# Side-chain swaps in a nanobody against a Helicobacter mRNA interferase

## The starting design

The starting design is a 121-residue nanobody modelled against the strands and adjoining loops of the mRNA interferase from Helicobacter sp. 13S00477-4, with its third binding loop, CDR3, making most of the contacts.

Target sequence: MGMKRFEIWYINLDPTQGKEIKKTRPCVIVSPNELNALHTRIIIPMTTKGFDLPTRLKIHFNKKESLLLCDQIRSVDKNRLISKIGELSKQECISLCEILSTMFEY

Starting nanobody sequence: QVQLVETGGGSVQAGDSLTLSCAASERSDNRRALGWYRQVPGKEREPVAALNLLDGSTNYADSVEGRFTISRDNAKNTMYLRMSSLKPEDTAVYYCAAVVRVTDDDFLLYWGQGTQVTVSS

This is the structural model for those sequences.
């Protein structure tokens, strides 16, 4: 069964408002596996568009450079998760967690 | 534009098997995932099974794992859900779904109209 931390899934993000990233797209699960009894997952959406920001991680996915938009981290119901399509590499996981730690540092 | 049509629903007894079919109106290399969802009246639609079209891998809801199998026939542009060891708890409207890439960055989720499955004790 899947839906584990650092897996990449197609996730339906609609409905959304304003400048929130929308539609269905690849997203990375970042919530700890210890919380998987919950009906929700914390996720970070992926995009091929946009500029570098300190809150964004460049990765390669499906032979394209993509950005993980940590600044659009959100909680979603697991019913929004459609299909697993990959996992982050170990190095990508480390880099992602460094960004998240920096974002939330007091 | 994709239209999805489910067939194969019906009434069966507990322990029986049933196979649902989902035909797509057009073949496209932009499809990325296929899936089945189900909905009991008064509850939200829940995932049942999914198929990754790039690598063929599958995933299942815990409640159906070992009993249900998702598959496809690329020549007929049709997806299937073989349901075995059916329980009254499997009674629901079953929807097929497809994730289709519409730009380099965006995907849409398309739904069928649903087919009723009723399992009596």

Numbering is sequential along each chain and follows no antibody scheme. The binder's Arg32, Ala33, Val99 and Phe107 gather around target Tyr10, while its Asp104, Asp105 and Asp106 face a basic region formed by target Lys23, Arg25, Lys49 and Lys64. All structures and outcomes here are computed, and none has been confirmed by experiment.

Each design applies its swaps to the best design so far, and they are carried forward only if predicted binding improves.

## Aspartate 106 to glycine and phenylalanine 107 to leucine

Glycine replaces Asp106, which lies against target Lys23 and forms a salt bridge with Arg25. Leucine replaces Phe107, which contacts target Tyr10, Thr24, Arg25 and Pro26 and shares a backbone hydrogen bond with Thr24. Predicted binding is greatly reduced, and the nanobody cannot be placed reliably. Losing the charge, the ring or both may be responsible.

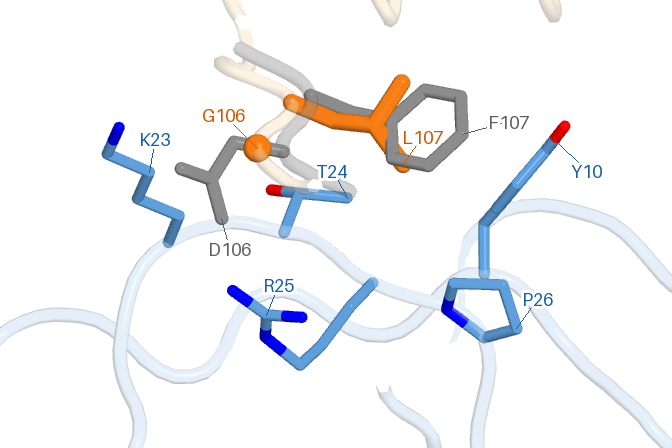
Aspartate 106 to glycine and phenylalanine 107 to leucine, with old side chains in gray, new ones in orange, and target Tyr10, Lys23, Thr24, Arg25 and Pro26 in blue. These views use one predicted model apiece and draw its polar contacts as dashes; some don't hold up in repeat predictions, and the text doesn't count them.

## Asparagine 52 to glutamine and phenylalanine 107 to leucine

Asn52 in CDR2, hydrogen-bonded to the backbone of target Lys84, becomes glutamine, and leucine again replaces the ring beside target Tyr10. Predicted affinity decreases. The binding geometry is uncertain, and although the recurring leucine is a suspect, the longer amide could also fit poorly.

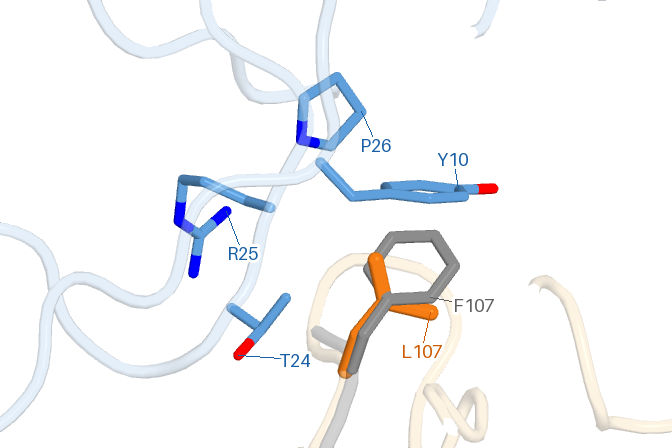
Phenylalanine 107 to leucine, near target Tyr10, Thr24, Arg25 and Pro26.

## Threonine 103 to aspartate

Thr103, a CDR3 residue without a consistent target partner, becomes aspartate. Predicted binding is essentially unchanged, so the starting design stays. Asp103 forms a salt bridge with target Lys49, and binder Asp105 trades a hydrogen bond to target Thr48 for packing. The new charge pair may only just repay the cost of shedding water.

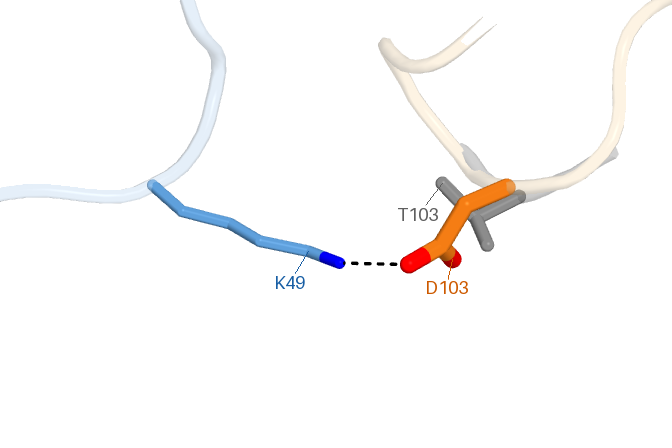
Threonine 103 to aspartate, with target Lys49.

## Leucine 51 to glycine

Leu51 in CDR2, which only grazes target Ser83, becomes glycine. The swap is predicted to impair binding, and no dependable complex emerges. Such a faint contact explains little, so the leucine may instead support the nanobody's own fold.

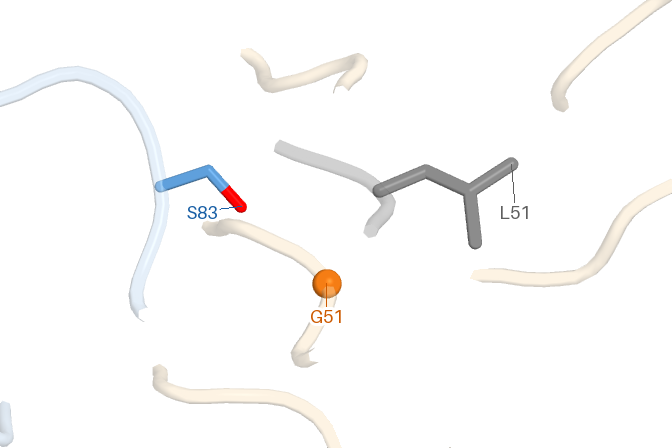
Leucine 51 to glycine, with target Ser83.

## Threonine 103 to aspartate and leucine 108 to aspartate

Aspartates replace both the unengaged Thr103 and Leu108, which rests on target Lys23. Predicted binding is improved, making this the best design so far. Asp103 pairs with target Lys49 and Asp108 with target Lys23. Since Asp103 alone is neutral, the gain probably depends on Asp108 giving the lysine a complementary charge.

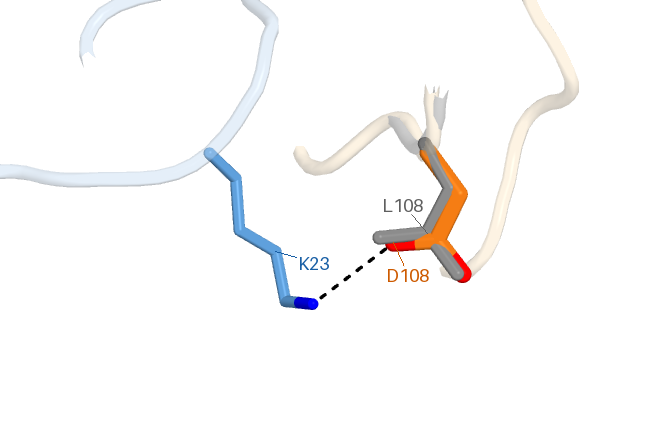
Leucine 108 to aspartate, with target Lys23.

## Alanine 33 to valine and valine 99 to leucine

Ala33 in CDR1, touching target Tyr10, becomes valine, and Val99 in CDR3, touching target Tyr10, Thr24 and Ile82, becomes leucine. Predicted affinity increases, and both swaps are kept. Leu99 retains the same partners, while Val33 also reaches target Ile82 and Ser83. Fuller packing of this hydrophobic patch seems to outweigh contacts lost by binder Ala50, Asn59 and Leu109, though neither swap can be credited alone.

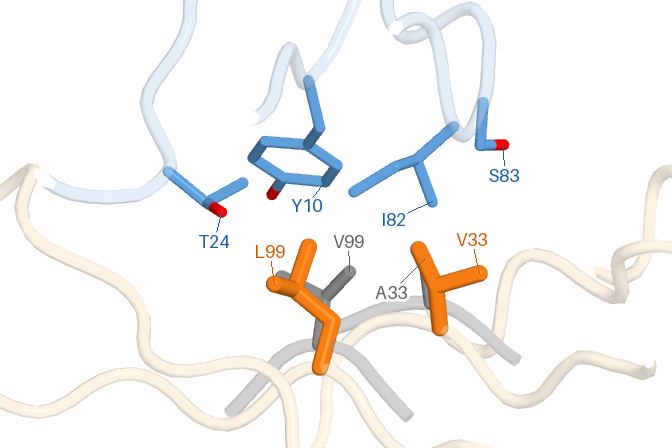
Alanine 33 to valine and valine 99 to leucine, with target Tyr10, Thr24, Ile82 and Ser83.

## Valine 102 to phenylalanine and phenylalanine 107 to isoleucine

In CDR3, Val102 beside target Lys23 becomes phenylalanine, and Phe107, against target Tyr10, Thr24 and Pro26, becomes isoleucine. The pair is predicted to be very harmful and leaves the nanobody's placement unresolved. A branched side chain may substitute poorly for the flat ring, or the bulk at 102 may disturb the loop.

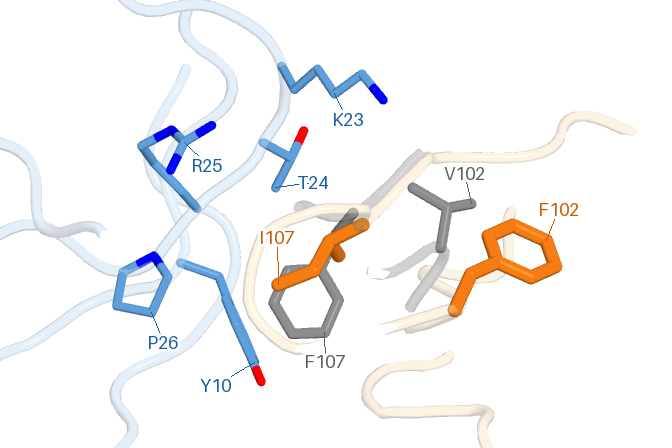
Valine 102 to phenylalanine and phenylalanine 107 to isoleucine, with target Tyr10 and Lys23 through Pro26.

## Alanine 50 to aspartate

Ala50 in CDR2, in marginal contact with target Ile82, becomes aspartate. Predicted binding is reduced. Hydrogen bonds form from Asp50 to target Ser83 and from binder Glu44 to target Asn79, but binder Val33 and Pro47 lose their packing on target Ile82 and Asn79, respectively. A charge at the edge of the hydrophobic patch probably costs more than these bonds return.

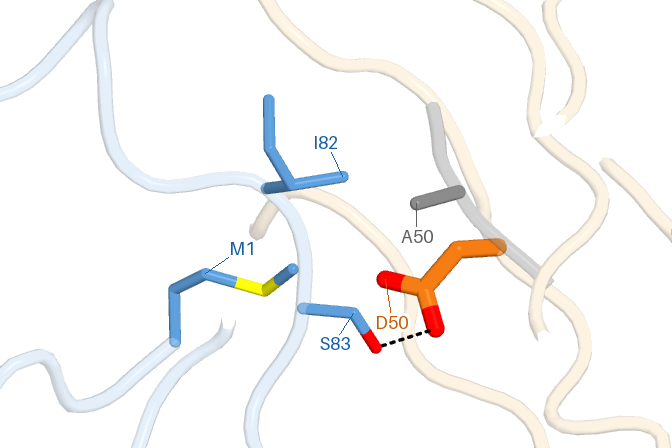
Alanine 50 to aspartate, with target Met1, Ile82 and Ser83.

## Phenylalanine 107 to tryptophan and leucine 109 to isoleucine

Tryptophan replaces Phe107 against target Tyr10, Thr24 and Pro26, and isoleucine replaces Leu109, which brushes target Asn12, Thr24 and Ile82. Predicted affinity decreases sharply, with no trustworthy arrangement of the two proteins. Tryptophan may be too large for the site, although isoleucine could share the blame.

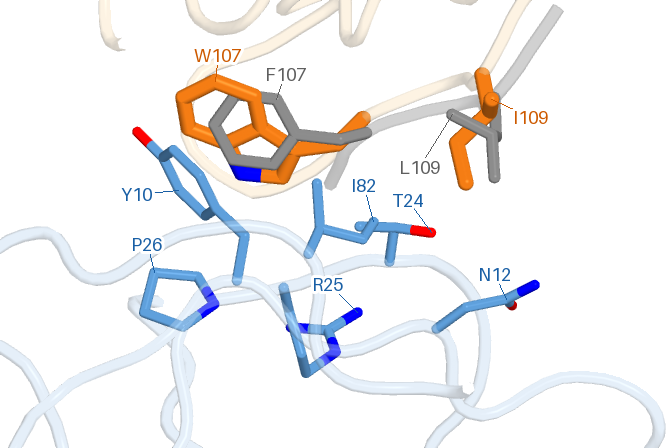
Phenylalanine 107 to tryptophan and leucine 109 to isoleucine, with target residues including Tyr10, Asn12, Thr24 and Ile82.

## Phenylalanine 107 to tyrosine

Phe107, still against target Tyr10, Thr24 and Pro26, gains a hydroxyl to become tyrosine. This swap is predicted to improve binding and is carried forward. The packing partners and the backbone hydrogen bond stay the same, so the contacts do not explain the gain.

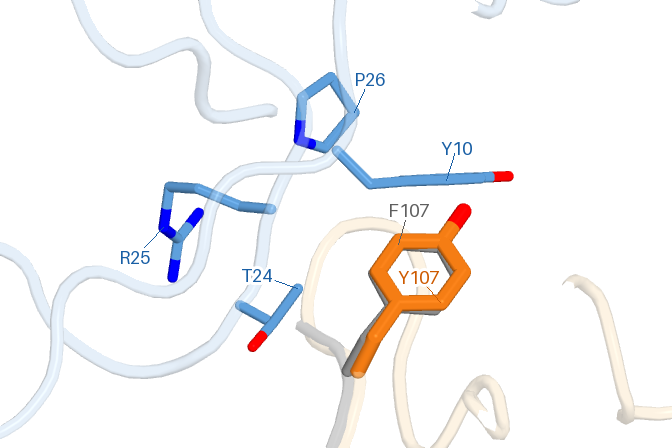
Phenylalanine 107 to tyrosine, with target Tyr10, Thr24, Arg25 and Pro26.

## Aspartate 103 to glycine and aspartate 104 to valine

Asp103, paired with target Lys49, becomes glycine, and Asp104, paired with target Lys64, becomes valine. Together they are predicted to be harmful. Both salt bridges disappear, and new packing of Val104 on target Thr48 and binder Tyr107 on target Arg25 apparently cannot replace the attraction to this basic surface.

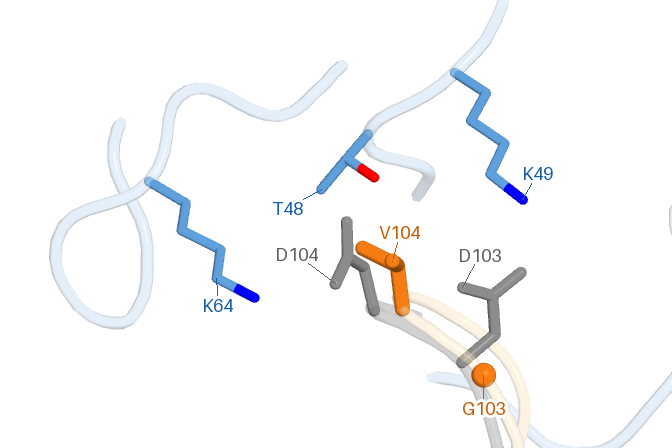
Aspartate 103 to glycine and aspartate 104 to valine, with target Thr48, Lys49 and Lys64.

## Arginine 32 to aspartate and valine 102 to leucine

Arg32 in CDR1, lying against target Tyr10, becomes aspartate, and Val102, now without a lasting target contact, becomes leucine. Predicted binding is reduced. Asp32 touches and hydrogen-bonds to Tyr10, Leu102 skims target Lys23, and binder Asp105 loses its bonds to target Arg25. This design alone cannot separate the effects of the two swaps.

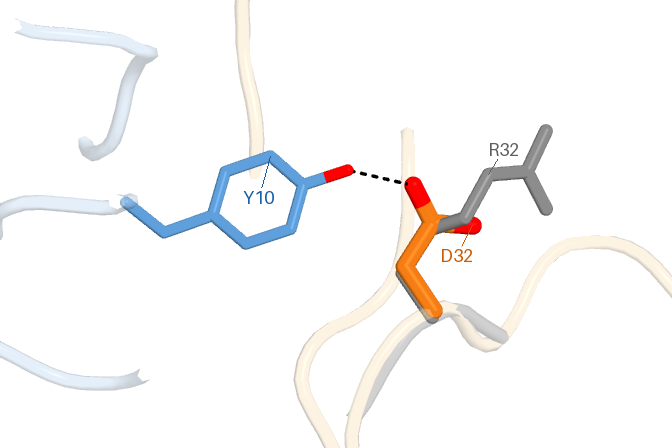
Arginine 32 to aspartate, with target Tyr10.

## Arginine 32 to aspartate

Aspartate replaces Arg32 beside target Tyr10, this time with no other swap. Predicted affinity decreases. Binder Asp32 and Tyr107 both gain hydrogen bonds to Tyr10, but Tyr107 loses contact with target Pro26. Arginine's long, flat-tipped cation plausibly suits the target's aromatic ring better than a short carboxylate does, despite the added hydrogen bonds.

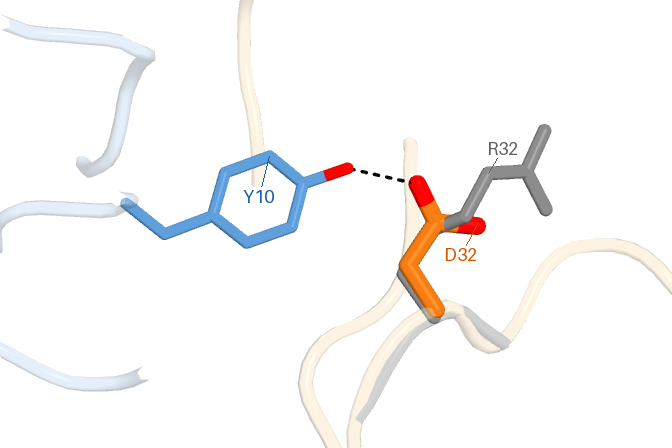
Arginine 32 to aspartate, shown beside target Tyr10.

## Leucine 34 to methionine and valine 102 to leucine

Leu34 in CDR1 becomes methionine and Val102 becomes leucine, at positions with no persistent target contact. The combination is predicted to be helpful and becomes the best design so far. Neither new side chain engages the target consistently, but binder Leu109 settles on target Ile82, while binder Asp105 loses its bonds to target Arg25. The benefit may come indirectly from internal packing or loop shape, and cannot be assigned to either swap.

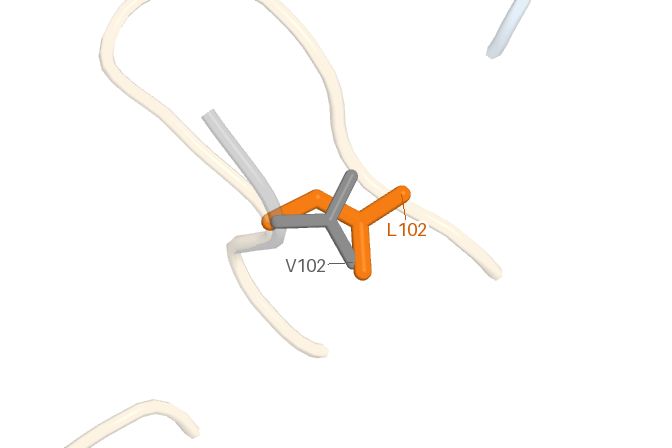
Valine 102 to leucine, with no target residue near enough to be drawn.

## Tyrosine 107 to histidine

Histidine replaces Tyr107, which contacts target Tyr10, Thr24 and Pro26. Predicted binding is improved, and the swap is retained. His107 gives up Pro26 but keeps the other packing and the backbone bond to Thr24. The contacts offer no clear cause, though the gains with tyrosine and histidine suggest that a single ring with some polarity suits the site.

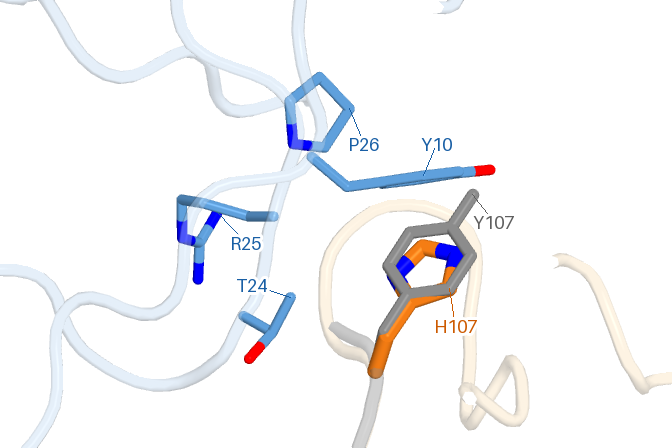
Tyrosine 107 to histidine, with target Tyr10, Thr24, Arg25 and Pro26.

## Arginine 32 to aspartate and aspartate 108 to leucine

Arg32, on target Tyr10, becomes aspartate, and Asp108, salt-bridged to target Lys23, reverts to leucine. These swaps are predicted to impair binding severely. Asp32 again hydrogen-bonds to Tyr10 and binder Asp105 regains its salt bridge with target Arg25, but Leu108 hardly reaches Lys23. Losing that charge pair likely compounds the penalty seen with Asp32 alone.

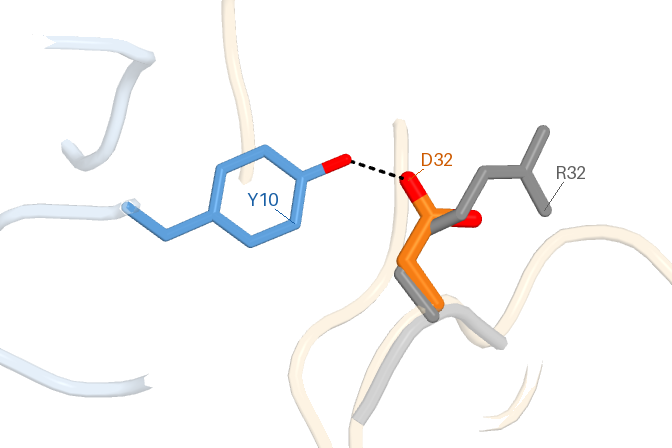
Arginine 32 to aspartate, next to target Tyr10.

## Histidine 107 to serine

His107, resting on target Tyr10 and Thr24, becomes serine. Predicted affinity decreases. Ser107 keeps the backbone bond to Thr24 but loses the packing, and binder Asp108 now lies near the like-charged target Asp14. The ring therefore appears to contribute something that the backbone bond cannot supply.

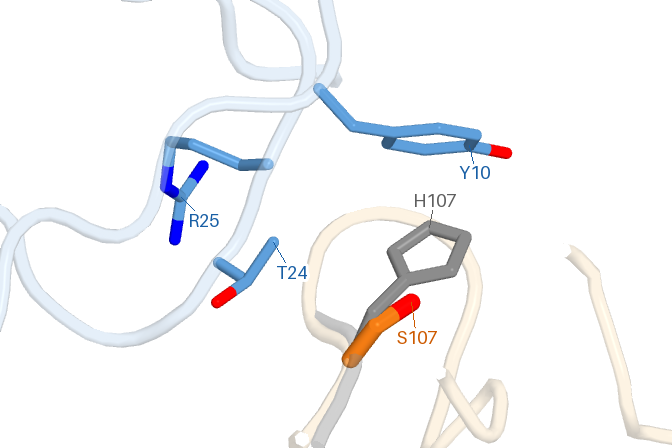
Histidine 107 to serine, with target Tyr10, Thr24 and Arg25.

## The final design

The best design overall is the one that introduces His107. It differs from the start by alanine 33 to valine, leucine 34 to methionine, valine 99 to leucine, valine 102 to leucine, threonine 103 to aspartate, phenylalanine 107 to histidine and leucine 108 to aspartate. Its predicted binding is greatly improved over the start, and its interface is modelled with confidence.

Final nanobody sequence: QVQLVETGGGSVQAGDSLTLSCAASERSDNRRVMGWYRQVPGKEREPVAALNLLDGSTNYADSVEGRFTISRDNAKNTMYLRMSSLKPEDTAVYYCAALVRLDDDDHDLYWGQGTQVTVSS

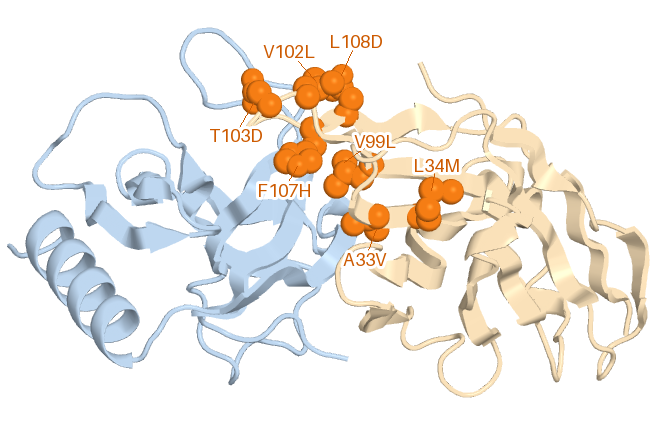
The whole final complex, with the target in pale blue, the binder in pale orange and the side chains that differ from the start as orange spheres.

## What this target wants from a binder

The predictions favor an acidic CDR3 facing the target's basic surface. Binder Asp103 and Asp105 pair with target Lys49, Asp104 with Lys64, Asp106 with Arg25 and Asp108 with Lys23, while Asp105 also hydrogen-bonds to target Thr47 and Thr48. Not every salt bridge adds predicted affinity, as Asp103 alone shows.

Around target Tyr10 and Ile82, they favor arginine at binder position 32 and medium-sized hydrophobic side chains, Val33 together with Leu99. Position 107 does best with a single aromatic ring, histidine ahead of tyrosine and then phenylalanine, with its backbone bonded to target Thr24. Away from the main contacts, the predictions support keeping Leu51 and combining Met34 with Leu102.

They disfavor aspartate at 32 or 50, even though it adds hydrogen bonds, and serine in place of the ring at 107. Designs that remove CDR3 aspartates or put leucine, isoleucine or tryptophan at 107 also lose predicted affinity, although each of those swaps appears only alongside another.